Engineer: The target is an HTH gntR-type domain-containing protein, with this sequence: MIRRSTLRSQIASALRDEILAGRLATGRPFTVKEIAEQYGVSATPVREALVDLAAQGLLDIEQHRGFRVREYTLQDYREMCDARRLVVDSLFRDDGPGPRSGADAGAGSGSEAGDDAGGAAGAGSSGGARTGPLSAVDPAALASVRRRADAAQRAARAGDLDVLIAYDLRFWRELSGLLGNSHICDFLDRLRVQCWVYAVPQLRARPRLCGRLWAGHGALLDAVEAGDGAAAREIIASYDAHALAQVEEAAGEVRGRPDEGPEGP

The starting nanobody is: QGQLVESGGGLVQPGGSLRLSCADAGDSFSNSMLAWYRQAPGKERELVARIYPFGSTRYADFVKGRFTISRDNAKSTLYLQMNSLKPEDTAMYYCARYDFGPEPSEYWGQGTRVTVSA

Here is the predicted structure of the unmutated complex.
Amino acid sequence: MIRRSTLRSQIASALRDEILAGRLATGRPFTVKEIAEQYGVSATPVREALVDLAAQGLLDIEQHRGFRVREYTLQDYREMCDARRLVVDSLFRDDGPGPRSGADAGAGSGSEAGDDAGGAAGAGSSGGARTGPLSAVDPAALASVRRRADAAQRAARAGDLDVLIAYDLRFWRELSGLLGNSHICDFLDRLRVQCWVYAVPQLRARPRLCGRLWAGHGALLDAVEAGDGAAAREIIASYDAHALAQVEEAAGEVRGRPDEGPEGP
Amino acid sequence: QGQLVESGGGLVQPGGSLRLSCADAGDSFSNSMLAWYRQAPGKERELVARIYPFGSTRYADFVKGRFTISRDNAKSTLYLQMNSLKPEDTAMYYCARYDFGPEPSEYWGQGTRVTVSA
């Protein structure tokens, strides 16, 4: 069996965790050599991993092959959330079949190196509620989204931000892939990463995260599976409002003031 | 499939110490994010401490310097040294290993009980 992870991928995952945990120095560039020495790994896979993370919006590339953790402002966060909401909301419009009707919806769920080729399509019955956005999707793809939702909820309830972020990002990417095209999926994925880069320092400044992290992934998936676009939109609005309230409270003066900059730990 | 086995729990008086161990039979231990969680009766499971693949650590605020997470990659073993134990530390303690990537996975132990009482 061909290996699915590489040293580059493992290093990228570990460095992503360090960046989102806020343990890489902020406010100054760092080099491939410094990271390789700090973590006791060779330079080549570190460089490749850092370039990958920069492409994901976690880092800026500096002159002379340096990197810096990308900084966003509160106003950037508000705008990114607005853009994310607008695009996600469009996936639940009641204007008939989207570009992924029929068996092709199952194939779209495998756009990430996965081998989730469409399973047996339903018999094509026209008598049921077949207009739901997930009605023609491969059952294996739905089961995968459910596993991500369950893991994200467990991590949220435990106050485990590192694990929540990983499963939250995967949940949304897989769900978006079933409901939209690959360009929409890629756009939303980048925005969610960027939102987390801003939000993590705000959330980690809190003394306790149990009960403060949004855990509505399962309820959202339930609404989408039922074809209840209105319920799905309400849950997404609740998510956005919750997320914004958490970062604005940490900023301490967001009432009518859009640009507060990143709030450090 | 990884197997995680916790040990070292028991009954201890307030102010005492325990060292929890978590043995991992898997091959990816040194490249994984590892953590200790606890769950008291009637409460949600909560993160106690985390150690990242490259050795950085993070602790819950309630730890306040009393616990130390560490790993021995040669023995594929995760540790939690717990000092100055309090009755509120009484809980079931679980270790977890996370392998994130294209196919994310998580593995949990069955837990070891820690009871802190006079």

Analyst: All structures and binding effects here, however plausible, are computed rather than measured.

Engineer: What does the binder substitution S105→Y do in the first round?

Analyst: It is predicted to be severely damaging. The CDR3 serine only grazes target Y167, and with tyrosine the binder has no reliable placement. The ring may be hard to accommodate, but so slight a contact explains little.

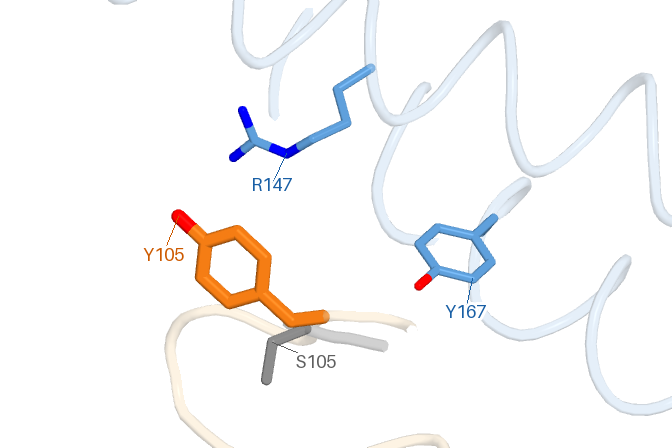
Binder S105→Y, with the old side chain gray, the new one orange, and target R147 and Y167 blue. Here and below, any dashes link polar atoms that lie close in one sampled model; the description keeps to bonds found in a majority of the models.

Engineer: What about P53→N, in CDR2?

Analyst: That is predicted to be advantageous, and it enters the parent sequence. Proline has no lasting target contact, while asparagine brushes target A14 and E18. Binder P102 loses a backbone hydrogen bond to target R170, so the contacts hardly explain the gain. Removing proline may let CDR2 settle differently.

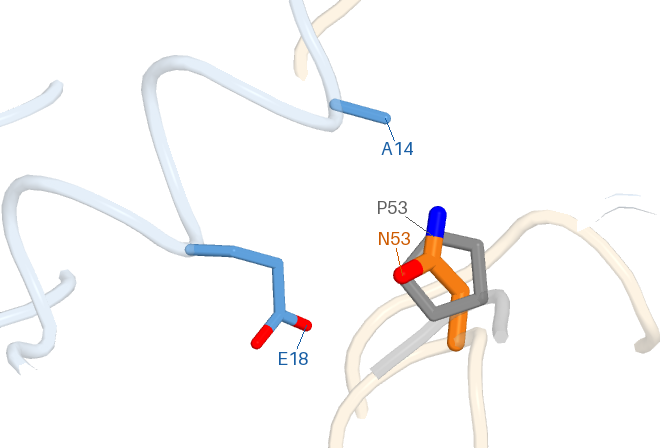
Binder P53→N with target A14 and E18.

Engineer: And P102→G/S105→G, both in CDR3?

Analyst: The pair is predicted to be highly damaging. Binder P102 has no stable target contact in the parent sequence, and S105 just skims target Y167, yet the variant cannot be placed with confidence. Two glycines may loosen the loop too much, though their effects cannot be separated.

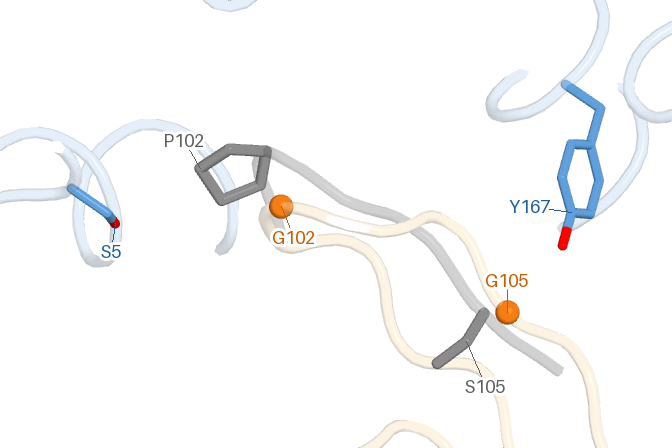
Binder P102→G/S105→G, overlaid on the parent's pose, with target S5 and Y167.

Engineer: How does Y52→S/G101→N fare?

Analyst: It too is predicted to be severely damaging. In CDR2, Y52 lies against target A21, R23 and D162 and hydrogen bonds to D162. In CDR3, the G101 backbone bonds to target R170. The variant has no dependable pose, which could reflect the missing ring, a disturbed CDR3 backbone, or both.

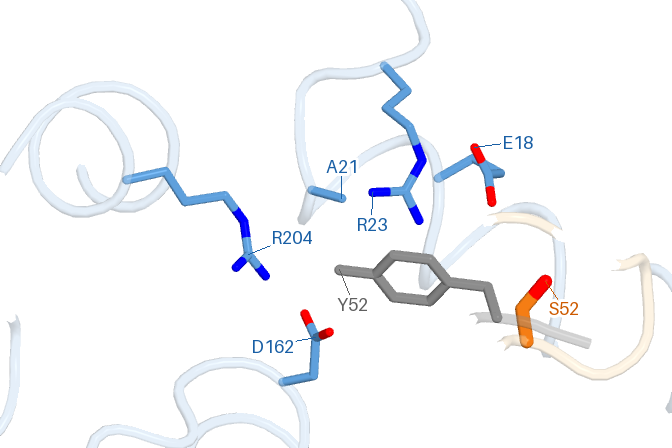
Binder Y52→S with target E18, A21, R23, D162 and R204.

Engineer: What happens with P104→G?

Analyst: This CDR3 substitution is predicted to be damaging, so proline stays. Its ring rests against target R148 and R170, which glycine scarcely reaches. Binder E106 gains a backbone hydrogen bond to target Y167, apparently too little to make up for proline's packing and stiffness.

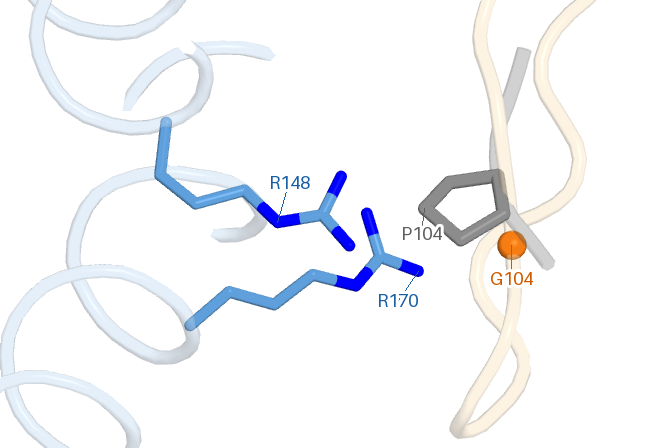
Binder P104→G with target R148 and R170.

Engineer: And N31→F/L54 in place of phenylalanine, that is, N31→F/F54→L?

Analyst: Together they are predicted to be advantageous, and both join N53 in the parent sequence. In CDR1, N31 has no persistent contact, whereas phenylalanine nestles among target L7, Q10, I11, A14 and Y39, a largely nonpolar helical patch suited to an aromatic ring. In CDR2, F54 lies against target A14 and Y39. Leucine instead meets target E18, Q38 and Y39, and its backbone hydrogen bonds to E18.

The binder also shifts. Its N53 now packs against target E18 and gains hydrogen bonds to that residue and the A14 backbone. Binder Y37 and L47 lose their packing with target D160, as does binder Y52 with target A21. Neither substitution can take the credit alone.

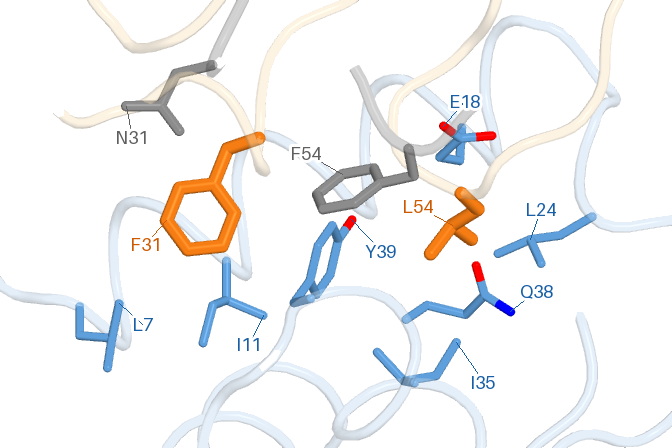
Binder N31→F/F54→L with target L7, I11, E18, L24, I35, Q38 and Y39.

Engineer: What does R50→N do?

Analyst: The prediction is that it is very damaging. This CDR2 arginine forms salt bridges with target D160 and D162, while the shorter, neutral asparagine only grazes D162. Losing the charge pairing probably outweighs the packing gained by binder Y52, S56 and F100. Binder P104 also loses a backbone hydrogen bond to target R148.

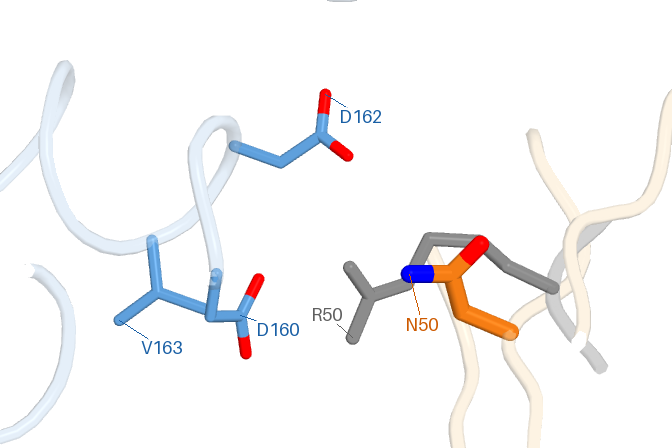
Binder R50→N with target D160, D162 and V163.

Engineer: How about Y52→N on its own?

Analyst: That is predicted to be severely damaging. Tyrosine packs against target R23 and D162 and hydrogen bonds to D162, whereas asparagine leaves no trustworthy binding pose. A small polar side chain seems unable to stand in for the ring.

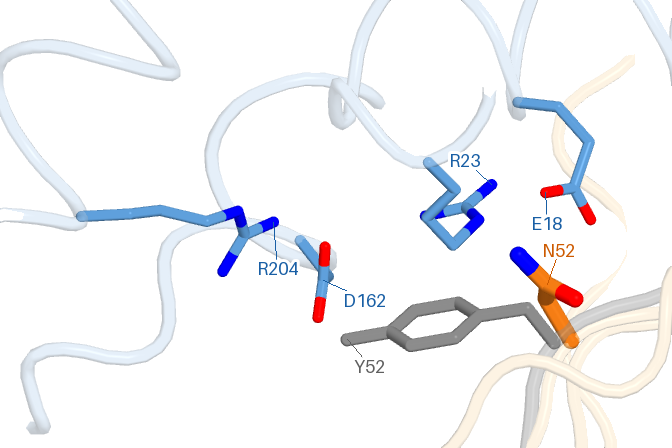
Binder Y52→N, overlaid on the parent's pose, with target E18, R23, D162 and R204.

Engineer: What comes of F31→W?

Analyst: Tryptophan is predicted to be damaging. It keeps contact with target Q10 and A14 but gives up L7, I11 and Y39. Binder N53 also loses hydrogen bonds to target A14, E18 and Y39. The larger ring likely fits the patch less well and unsettles CDR2, so F31 remains.

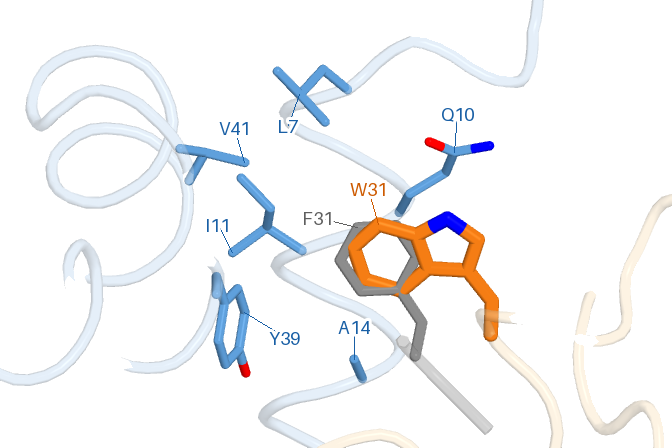
Binder F31→W with target L7, Q10, I11, A14, Y39 and V41.

Engineer: And Y98→Q, in CDR3?

Analyst: This round's substitution is predicted to be advantageous and is carried into the parent sequence. Tyrosine leans on target V163, which glutamine only brushes. Binder Y52 regains its packing with target A21, while binder P104 loses its backbone hydrogen bond to target R148. These contacts do not clearly explain the benefit.

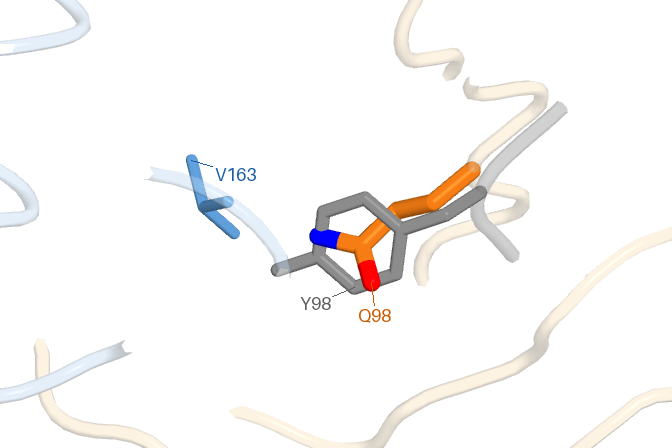
Binder Y98→Q with target V163.

Engineer: What is the effect of L54→V?

Analyst: It is predicted to be strongly damaging. Valine still meets target Q38 and Y39 but loses leucine's packing and backbone hydrogen bond with target E18. Binder N53 loses its bond to target Y39 as well. A shorter side chain that branches next to the backbone may hold this part of CDR2 out of position.

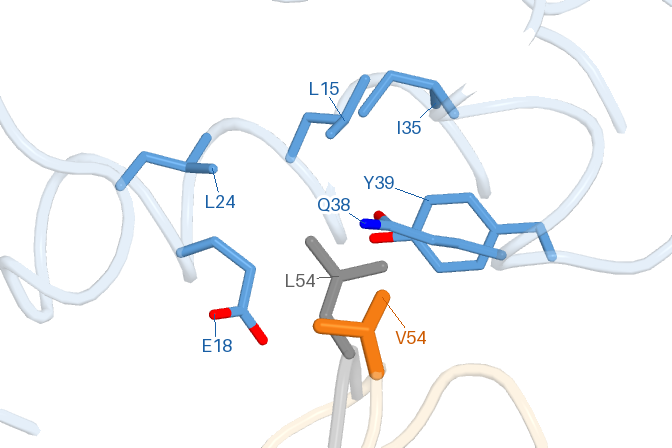
Binder L54→V with target L15, E18, L24, I35, Q38 and Y39.

Engineer: How does G101→K turn out?

Analyst: Lysine here is predicted to be highly damaging. The glycine lightly touches target S13, R16 and D17. Lysine packs against S13 without forming a salt bridge to D17, and binder P102 loses the backbone hydrogen bond to target R170 that it has in the current parent sequence. The loop may need glycine's small size or backbone freedom.

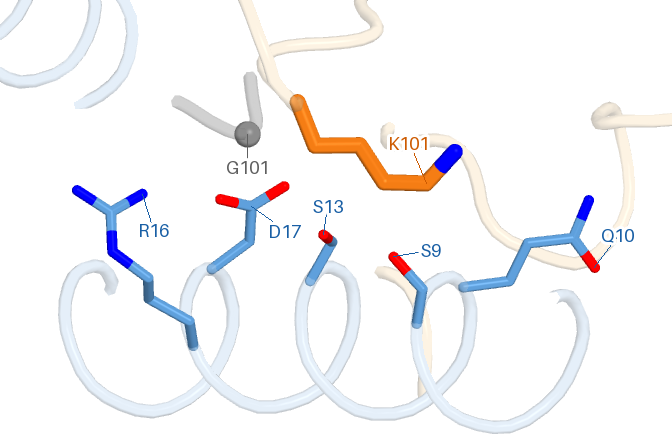
Binder G101→K with target S9, Q10, S13, R16 and D17.

Engineer: What about Y52→L?

Analyst: It is predicted to be damaging. Leucine keeps tyrosine's contact with target A21 and adds E18, but loses both packing and the hydrogen bond with target D162. The setback is smaller than with asparagine, suggesting that nonpolar bulk does part of tyrosine's job and that reaching D162 also matters.

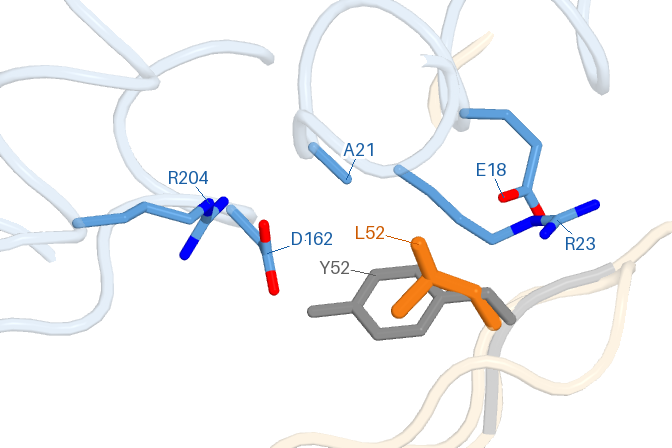
Binder Y52→L with target E18, A21, R23, D162 and R204.

Engineer: And N53→M/S105→I?

Analyst: The combination is predicted to be severely damaging. Binder N53 packs and hydrogen bonds with target A14, E18 and Y39, while methionine retains only packing with A14. Binder F31 loses its own contact with that alanine. Isoleucine, like serine, merely skims target Y167. The lost network around position 53 is a plausible cause, but this round does not isolate it.

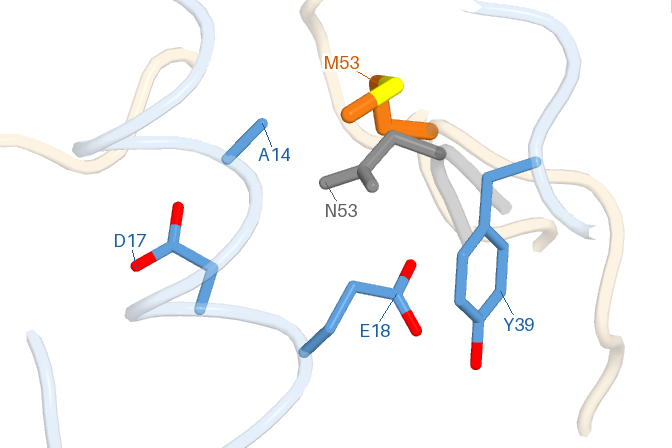
Binder N53→M with target A14, D17, E18 and Y39.

Engineer: Which design is best overall?

Analyst: The one carrying N31→F/P53→N/F54→L/Y98→Q. That set is predicted to be highly advantageous over the start, with a confidently modelled interface. Its sequence is: QGQLVESGGGLVQPGGSLRLSCADAGDSFSFSMLAWYRQAPGKERELVARIYNLGSTRYADFVKGRFTISRDNAKSTLYLQMNSLKPEDTAMYYCARQDFGPEPSEYWGQGTRVTVSA

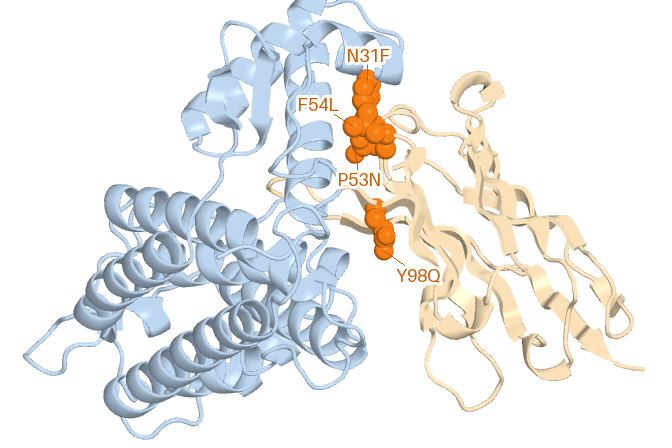
The final complex, with the target pale blue, the binder pale orange, and the side chains from N31→F/P53→N/F54→L/Y98→Q as orange spheres.

Engineer: So what does this target want from a binder?

Analyst: Against the target's helical surface around A14, E18 and Y39, the predictions favor phenylalanine at binder position 31, a hydrogen-bonding asparagine at 53 and leucine at 54. Against the acidic target D160 and D162, they favor a positively charged arginine at 50 and tyrosine's ring and hydroxyl at 52. In CDR3, they favor glutamine over tyrosine at 98, glycine at 101, and proline at 104 for packing beside target R170.

They argue against a larger ring at binder position 31, valine at 54, losing the charge at 50, smaller side chains at 52, lysine at 101 and extra glycines in CDR3. Serine is the safer choice at 105, although only tyrosine is tested alone there.